Side-chain replacements at a nanobody's interface with a GyrI-like protein

The surface this nanobody covers is made of a helix, neighbouring strands and loops, with hydrophobic side chains bordered by several glutamates. It belongs to the target, a GyrI-like small molecule binding domain-containing protein from Methanobacterium. All structures and effects on binding described here are computed rather than measured.

Target sequence: MSIEIGNRVFDGPHLLKDWDPLNFPSIYAILMKPDPKNEPESYQLLYICESSEFSELESGLDHPQYEYWFKEAGFKSNVYIGAHVMPNSTFEDRKLLKNALISMYEPVCNSQSNAP

Starting binder sequence: QVQLQESGGGLVQPGGSLRLSCAASGRIFSSYSMSWFRQAPGKEREFVATAHWSSGRTFYADSVQGRFTVSRDNAKNTVYLQMNSLKPEDTAVYYCAIVNKRRISHGGQYWGQGTQVTVSS

Numbering is sequential along each chain, with no antibody scheme. The binder's CDR1, CDR2 and framework meet the target helix around Ser103 and Met104, while CDR3 reaches across target Tyr105 to the strands. Each trial alters the template, meaning the best design so far, and only predicted improvements are carried forward.

The first trial combines binder Val99 to Thr and Gln109 to Asn, and one would expect this variant to bind far more weakly than the template. In CDR3, the more polar Thr99 keeps target Tyr105 but loses Met104, while the shorter Asn109 gives up a hydrogen bond to target Tyr105. Either replacement could be responsible.

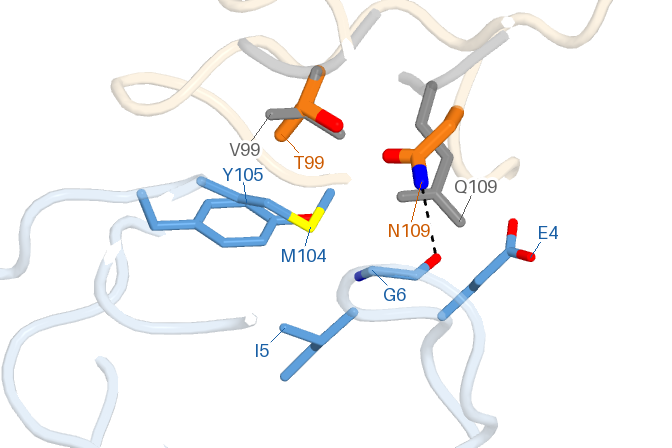
Binder Val99 to Thr and Gln109 to Asn, with old side chains gray, new ones orange, and target residues, including Glu4, Gly6, Met104 and Tyr105, blue. The close-ups each come from a single predicted structure, whose polar contacts are dashed; a bond that most other predictions lack is treated as absent in the text.

With Ser35 to Leu in CDR1, the binder is predicted to underperform the template by a wide margin. Both side chains touch target Met104, but binder Phe47 loses target Ser103 and binder Phe59 loses target Glu106. The extra bulk may push these neighbours off the target.

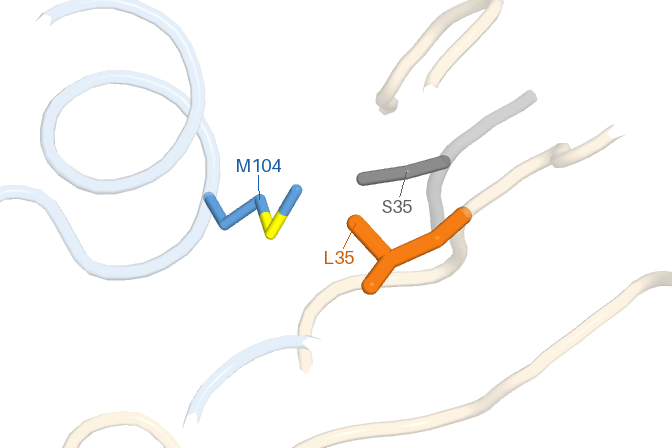
Binder Ser35 to Leu beside target Met104.

In terms of predicted binding, His52 to Gln in CDR2 leaves the binder on par with the template. Like histidine, glutamine hydrogen-bonds to the backbone of target Ser103 and rests against Glu106, so either polar residue seems to serve. His52 stays.

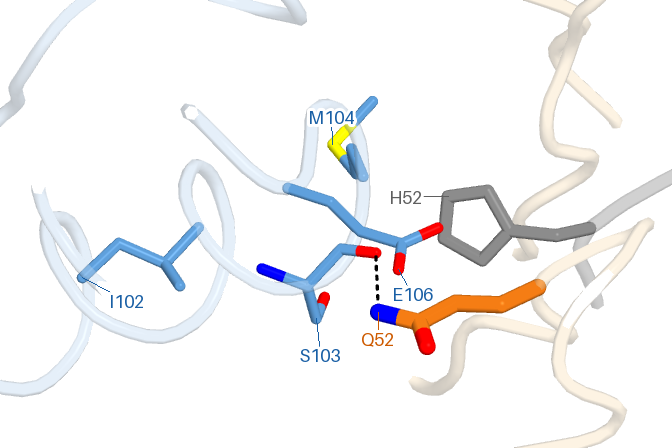
Binder His52 to Gln with target Ile102, Ser103, Met104 and Glu106.

The variant with binder Ser54 to Gly is computed to bind more strongly than the template. Neither residue makes a lasting target contact from this CDR2 position, but binder His52 now meets target Met104, and binder Ile104 settles against target Tyr43. Glycine's backbone freedom may allow a closer fit. Gly54 enters the template.

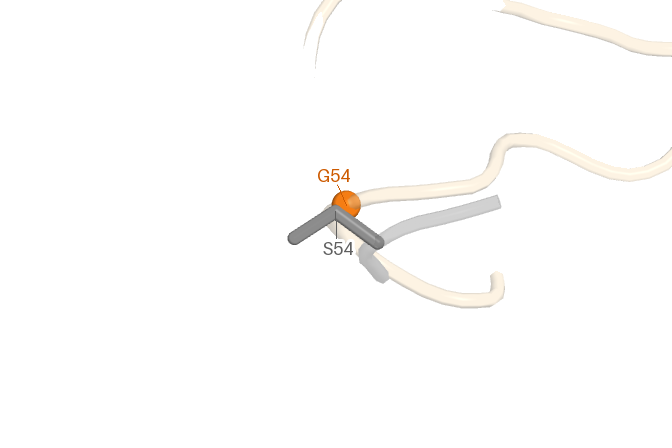
Binder Ser54 to Gly, with no target residue near enough to draw.

In the model, binder Gln109 to Glu appears neutral for binding. Glutamate keeps the hydrogen bonds to target Tyr105 and the Gly6 backbone and adds one to the Asn7 backbone. However, it brings a negative charge near target Glu4, and framework contacts with target Asn7 and Met104 are lost. Gains and losses plausibly cancel, and Gln109 stays.

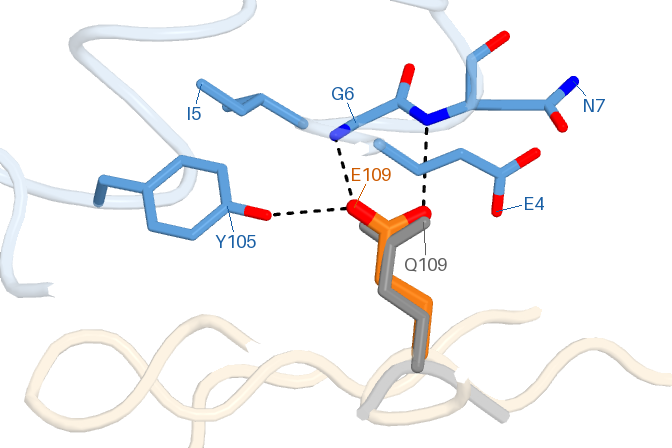
Binder Gln109 to Glu with target Glu4, Gly6, Asn7 and Tyr105.

Changing binder Ile104 to His is expected to weaken binding greatly. This CDR3 isoleucine nestles among target Ile3, Tyr43, Leu45 and Tyr105. Histidine keeps the backbone pairing with target Tyr43 and hydrogen-bonds to the Glu4 backbone, but packs only against Ile3. A new polar bond seems a poor exchange for hydrophobic contact here.

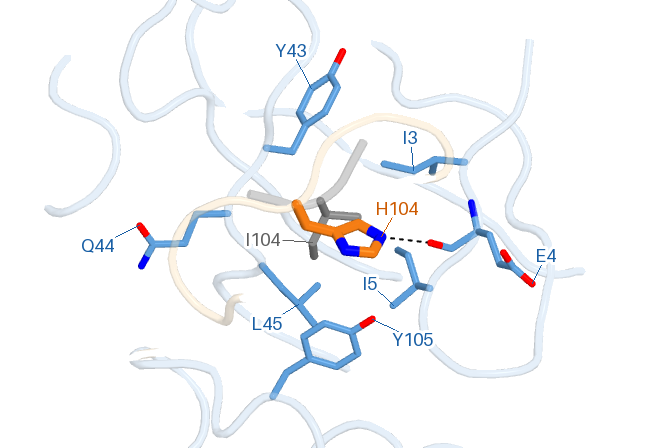
Binder Ile104 to His among target Ile3, Glu4, Tyr43, Leu45 and Tyr105.

With Asn100 to Gln in CDR3, the binder falls far short of the template in predicted binding. Both residues only graze target Tyr105, so their own contacts do not explain the result. Binder Ser35, Phe47 and Thr50 lose contacts with the target helix, which suggests an indirect effect, perhaps through loop shape.

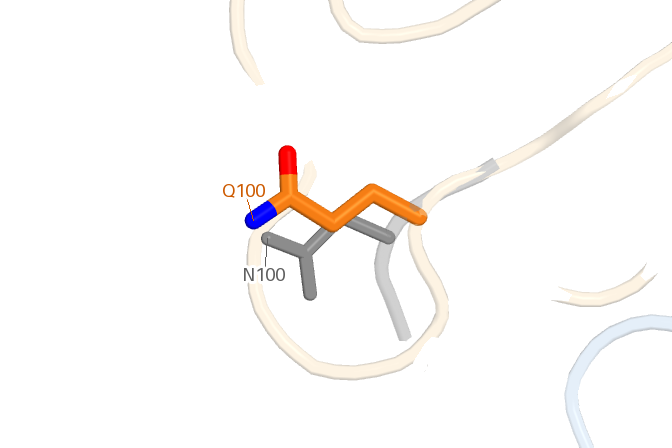
Binder Asn100 to Gln, with no target residue close enough to show.

Together, Phe59 to Tyr and Arg102 to Tyr make the binder superior to the template in modelled binding. In CDR2, Tyr59 keeps the ring against target Ser103 and Glu106 and adds a hydrogen bond to Glu106, as binder His52 loses its own. In CDR3, Tyr102 lies against target Gln44, which arginine only brushes. Both join the template, though their contributions cannot be separated.

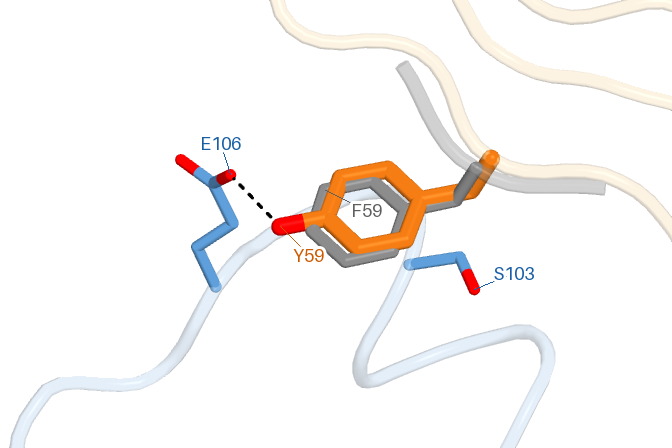
Binder Phe59 to Tyr beside target Ser103 and Glu106.

The variant with binder His106 to Ser is predicted to bind about as strongly as the template. Neither side chain engages the target steadily from this CDR3 position, which fits the outcome. His106 stays.

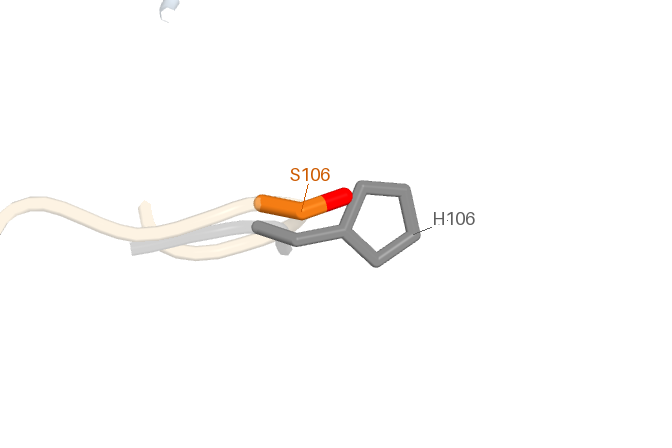
Binder His106 to Ser, with no target residue within drawing range.

By the calculation, binder Lys101 to Glu appears to compromise binding. The CDR3 lysine leans on target Tyr105 and forms a salt bridge with Glu106. Glutamate loses both interactions and sets like charges side by side, a probable source of repulsion.

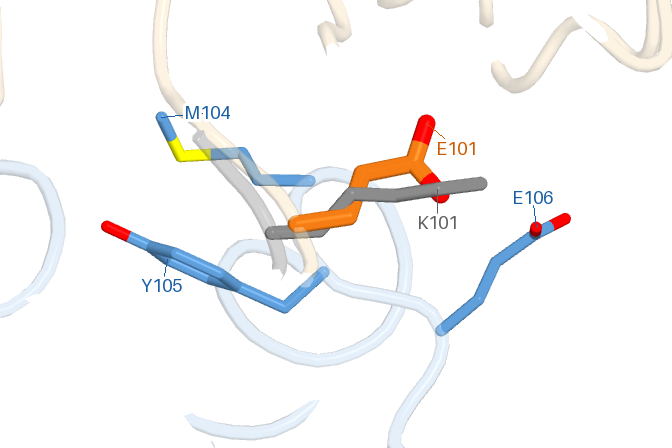
Binder Lys101 to Glu with target Met104, Tyr105 and Glu106.

One would expect the variant with binder Thr50 to Gln to bind much more weakly than the template. The compact CDR2 threonine sits against target Ser103, where a longer side chain may not fit. The variant cannot be placed reliably on the target, so its contacts are unknown.

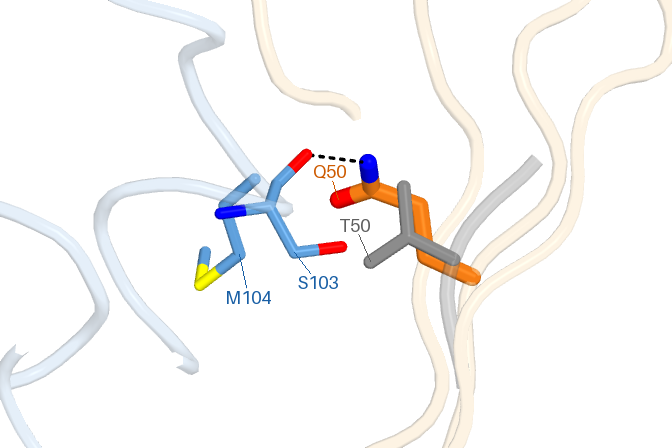
Binder Thr50 to Gln near target Ser103 and Met104.

With Ser35 to Lys and Tyr59 to Leu, the binder is predicted to underperform the template severely. No dependable arrangement of the complex emerges. Lysine would put a long, charged chain where serine meets target Met104, and leucine lacks the ring and hydroxyl that engage target Glu106. Either could be costly.

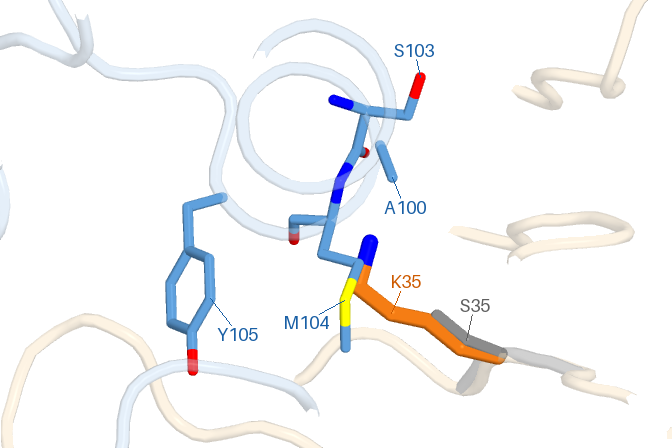
Binder Ser35 to Lys, overlaid on the template's pose, with target Ala100, Ser103, Met104 and Tyr105.

Pairing Thr50 to Trp with Tyr59 to His makes the binder far inferior to the template in computed binding. Both original residues touch target Ser103. Tryptophan may crowd the helix, and histidine may miss tyrosine's bond to target Glu106, but the variant's placement is too uncertain to tell.

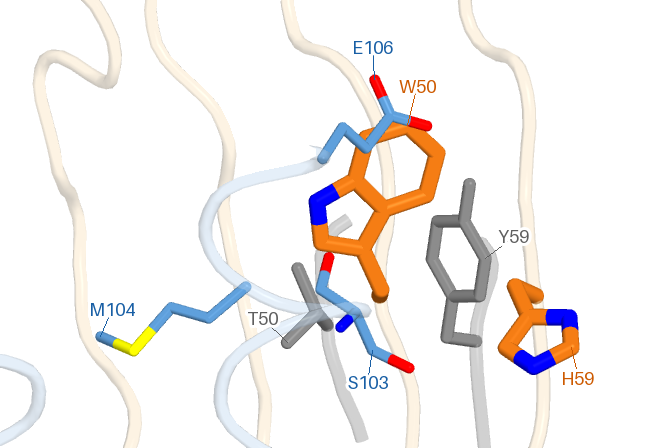
Binder Thr50 to Trp and Tyr59 to His with target Ser103, Met104 and Glu106.

The variant with binder Ile104 to Trp is modelled as binding far less strongly than the template. Tryptophan keeps most of isoleucine's partners, losing target Ile5 and adding Leu31 and Gln44. These contacts do not explain the drop, although the large ring may fit awkwardly. Touching more residues need not improve a design.

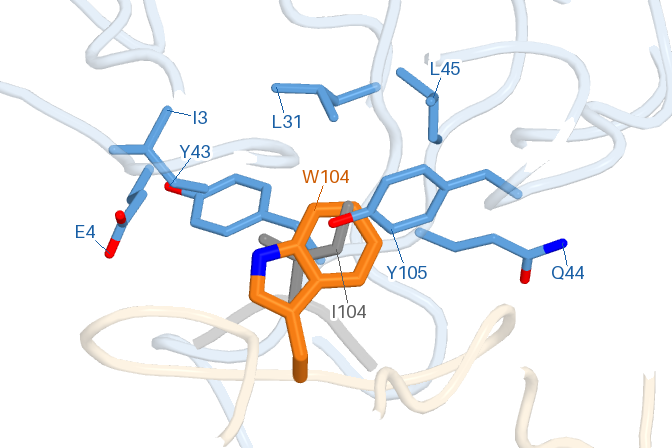
Binder Ile104 to Trp among target Ile3, Leu31, Tyr43, Gln44, Leu45 and Tyr105.

In the prediction, binder Tyr59 to Leu with Ile104 to Ser appears to compromise binding heavily. The variant has no trustworthy pose. It probably suffers from losing the aromatic contact at target Ser103 and Glu106, the hydrophobic contact around target Ile3 and Leu45, or both.

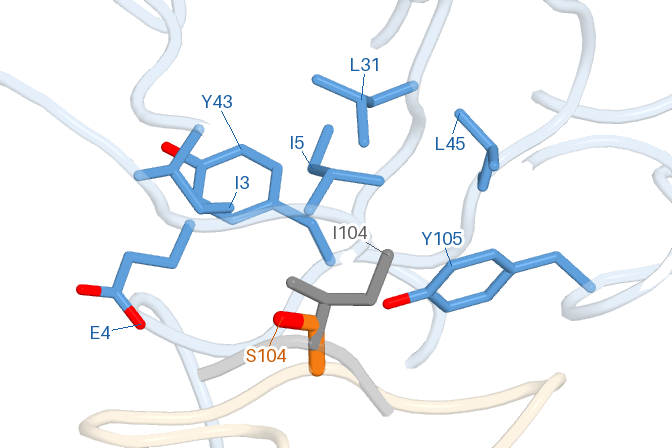
Binder Ile104 to Ser with target Ile3, Ile5, Tyr43, Leu45 and Tyr105.

Changing binder Ser105 to Gly is expected to tighten binding. This CDR3 position gives up its contact with target Ser42, but binder Ile104 gains target Gln44, and binder His106 now touches and hydrogen-bonds to target Glu41. Glycine may let the loop resettle favorably, even though binder Lys101 loses target Tyr105 and the Glu106 salt bridge. Gly105 enters the template.

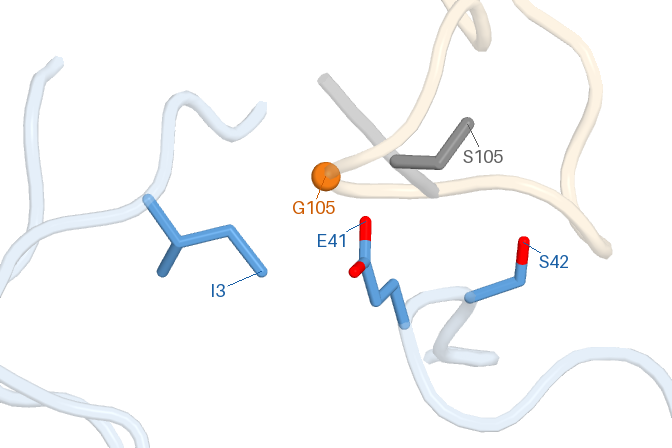
Binder Ser105 to Gly near target Ile3, Glu41 and Ser42.

With Gln109 to Asp, the binder is predicted to underperform the template. Glutamine hydrogen-bonds to target Tyr105 and the Gly6 backbone, which aspartate scarcely reaches, and binder Phe37 and Arg45 lose target Asn7. Since the longer glutamate is tolerated in an earlier template, reach seems to matter more than charge.

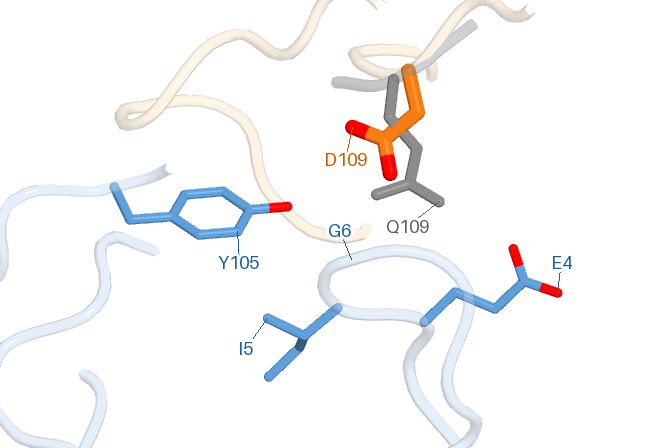
Binder Gln109 to Asp with target Glu4, Ile5, Gly6 and Tyr105.

The best design overall carries Ser54 to Gly, Phe59 to Tyr, Arg102 to Tyr and Ser105 to Gly. It is predicted to bind far better than the starting binder, with a confidently modelled interface.

Final binder sequence: QVQLQESGGGLVQPGGSLRLSCAASGRIFSSYSMSWFRQAPGKEREFVATAHWGSGRTYYADSVQGRFTVSRDNAKNTVYLQMNSLKPEDTAVYYCAIVNKYRIGHGGQYWGQGTQVTVSS

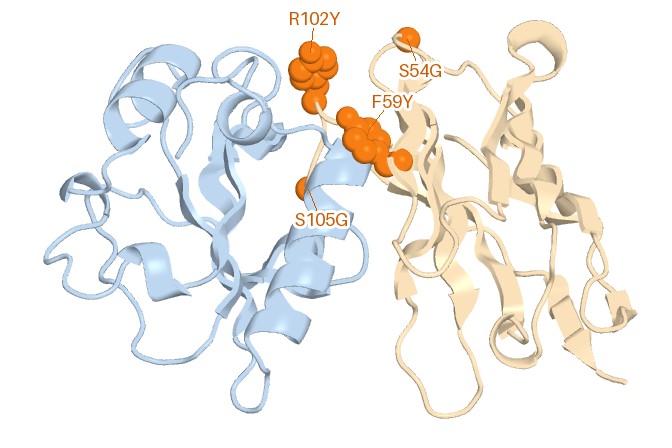
The whole final complex, with the target pale blue, the binder pale orange and the side chains that differ from the start as orange spheres.

Against the target helix, the predictions favor small side chains at binder positions 35 and 50, alongside the framework rings of Phe37 and Phe47 on target Met104. Binder position 52 accepts histidine or glutamine to bond with the target backbone. Tyrosines at binder positions 59 and 102, facing target Glu106 and Gln44, are favored as a pair.

In CDR3, the predictions favor isoleucine at 104 for the target's hydrophobic patch, asparagine at 100, and a hydrogen-bonding side chain of glutamine's length at 109. Glycine is favored at binder positions 54 and 105, apparently by helping other residues make contact. Binder Arg57 and Arg103 form salt bridges with target Glu106 and Glu39, though no trial tests them. The binder changes to avoid, by these predictions, are added bulk at 35 or 50, a polar or oversized residue at 104, a shorter side chain at 109, and a negative charge at 101 beside target Glu106.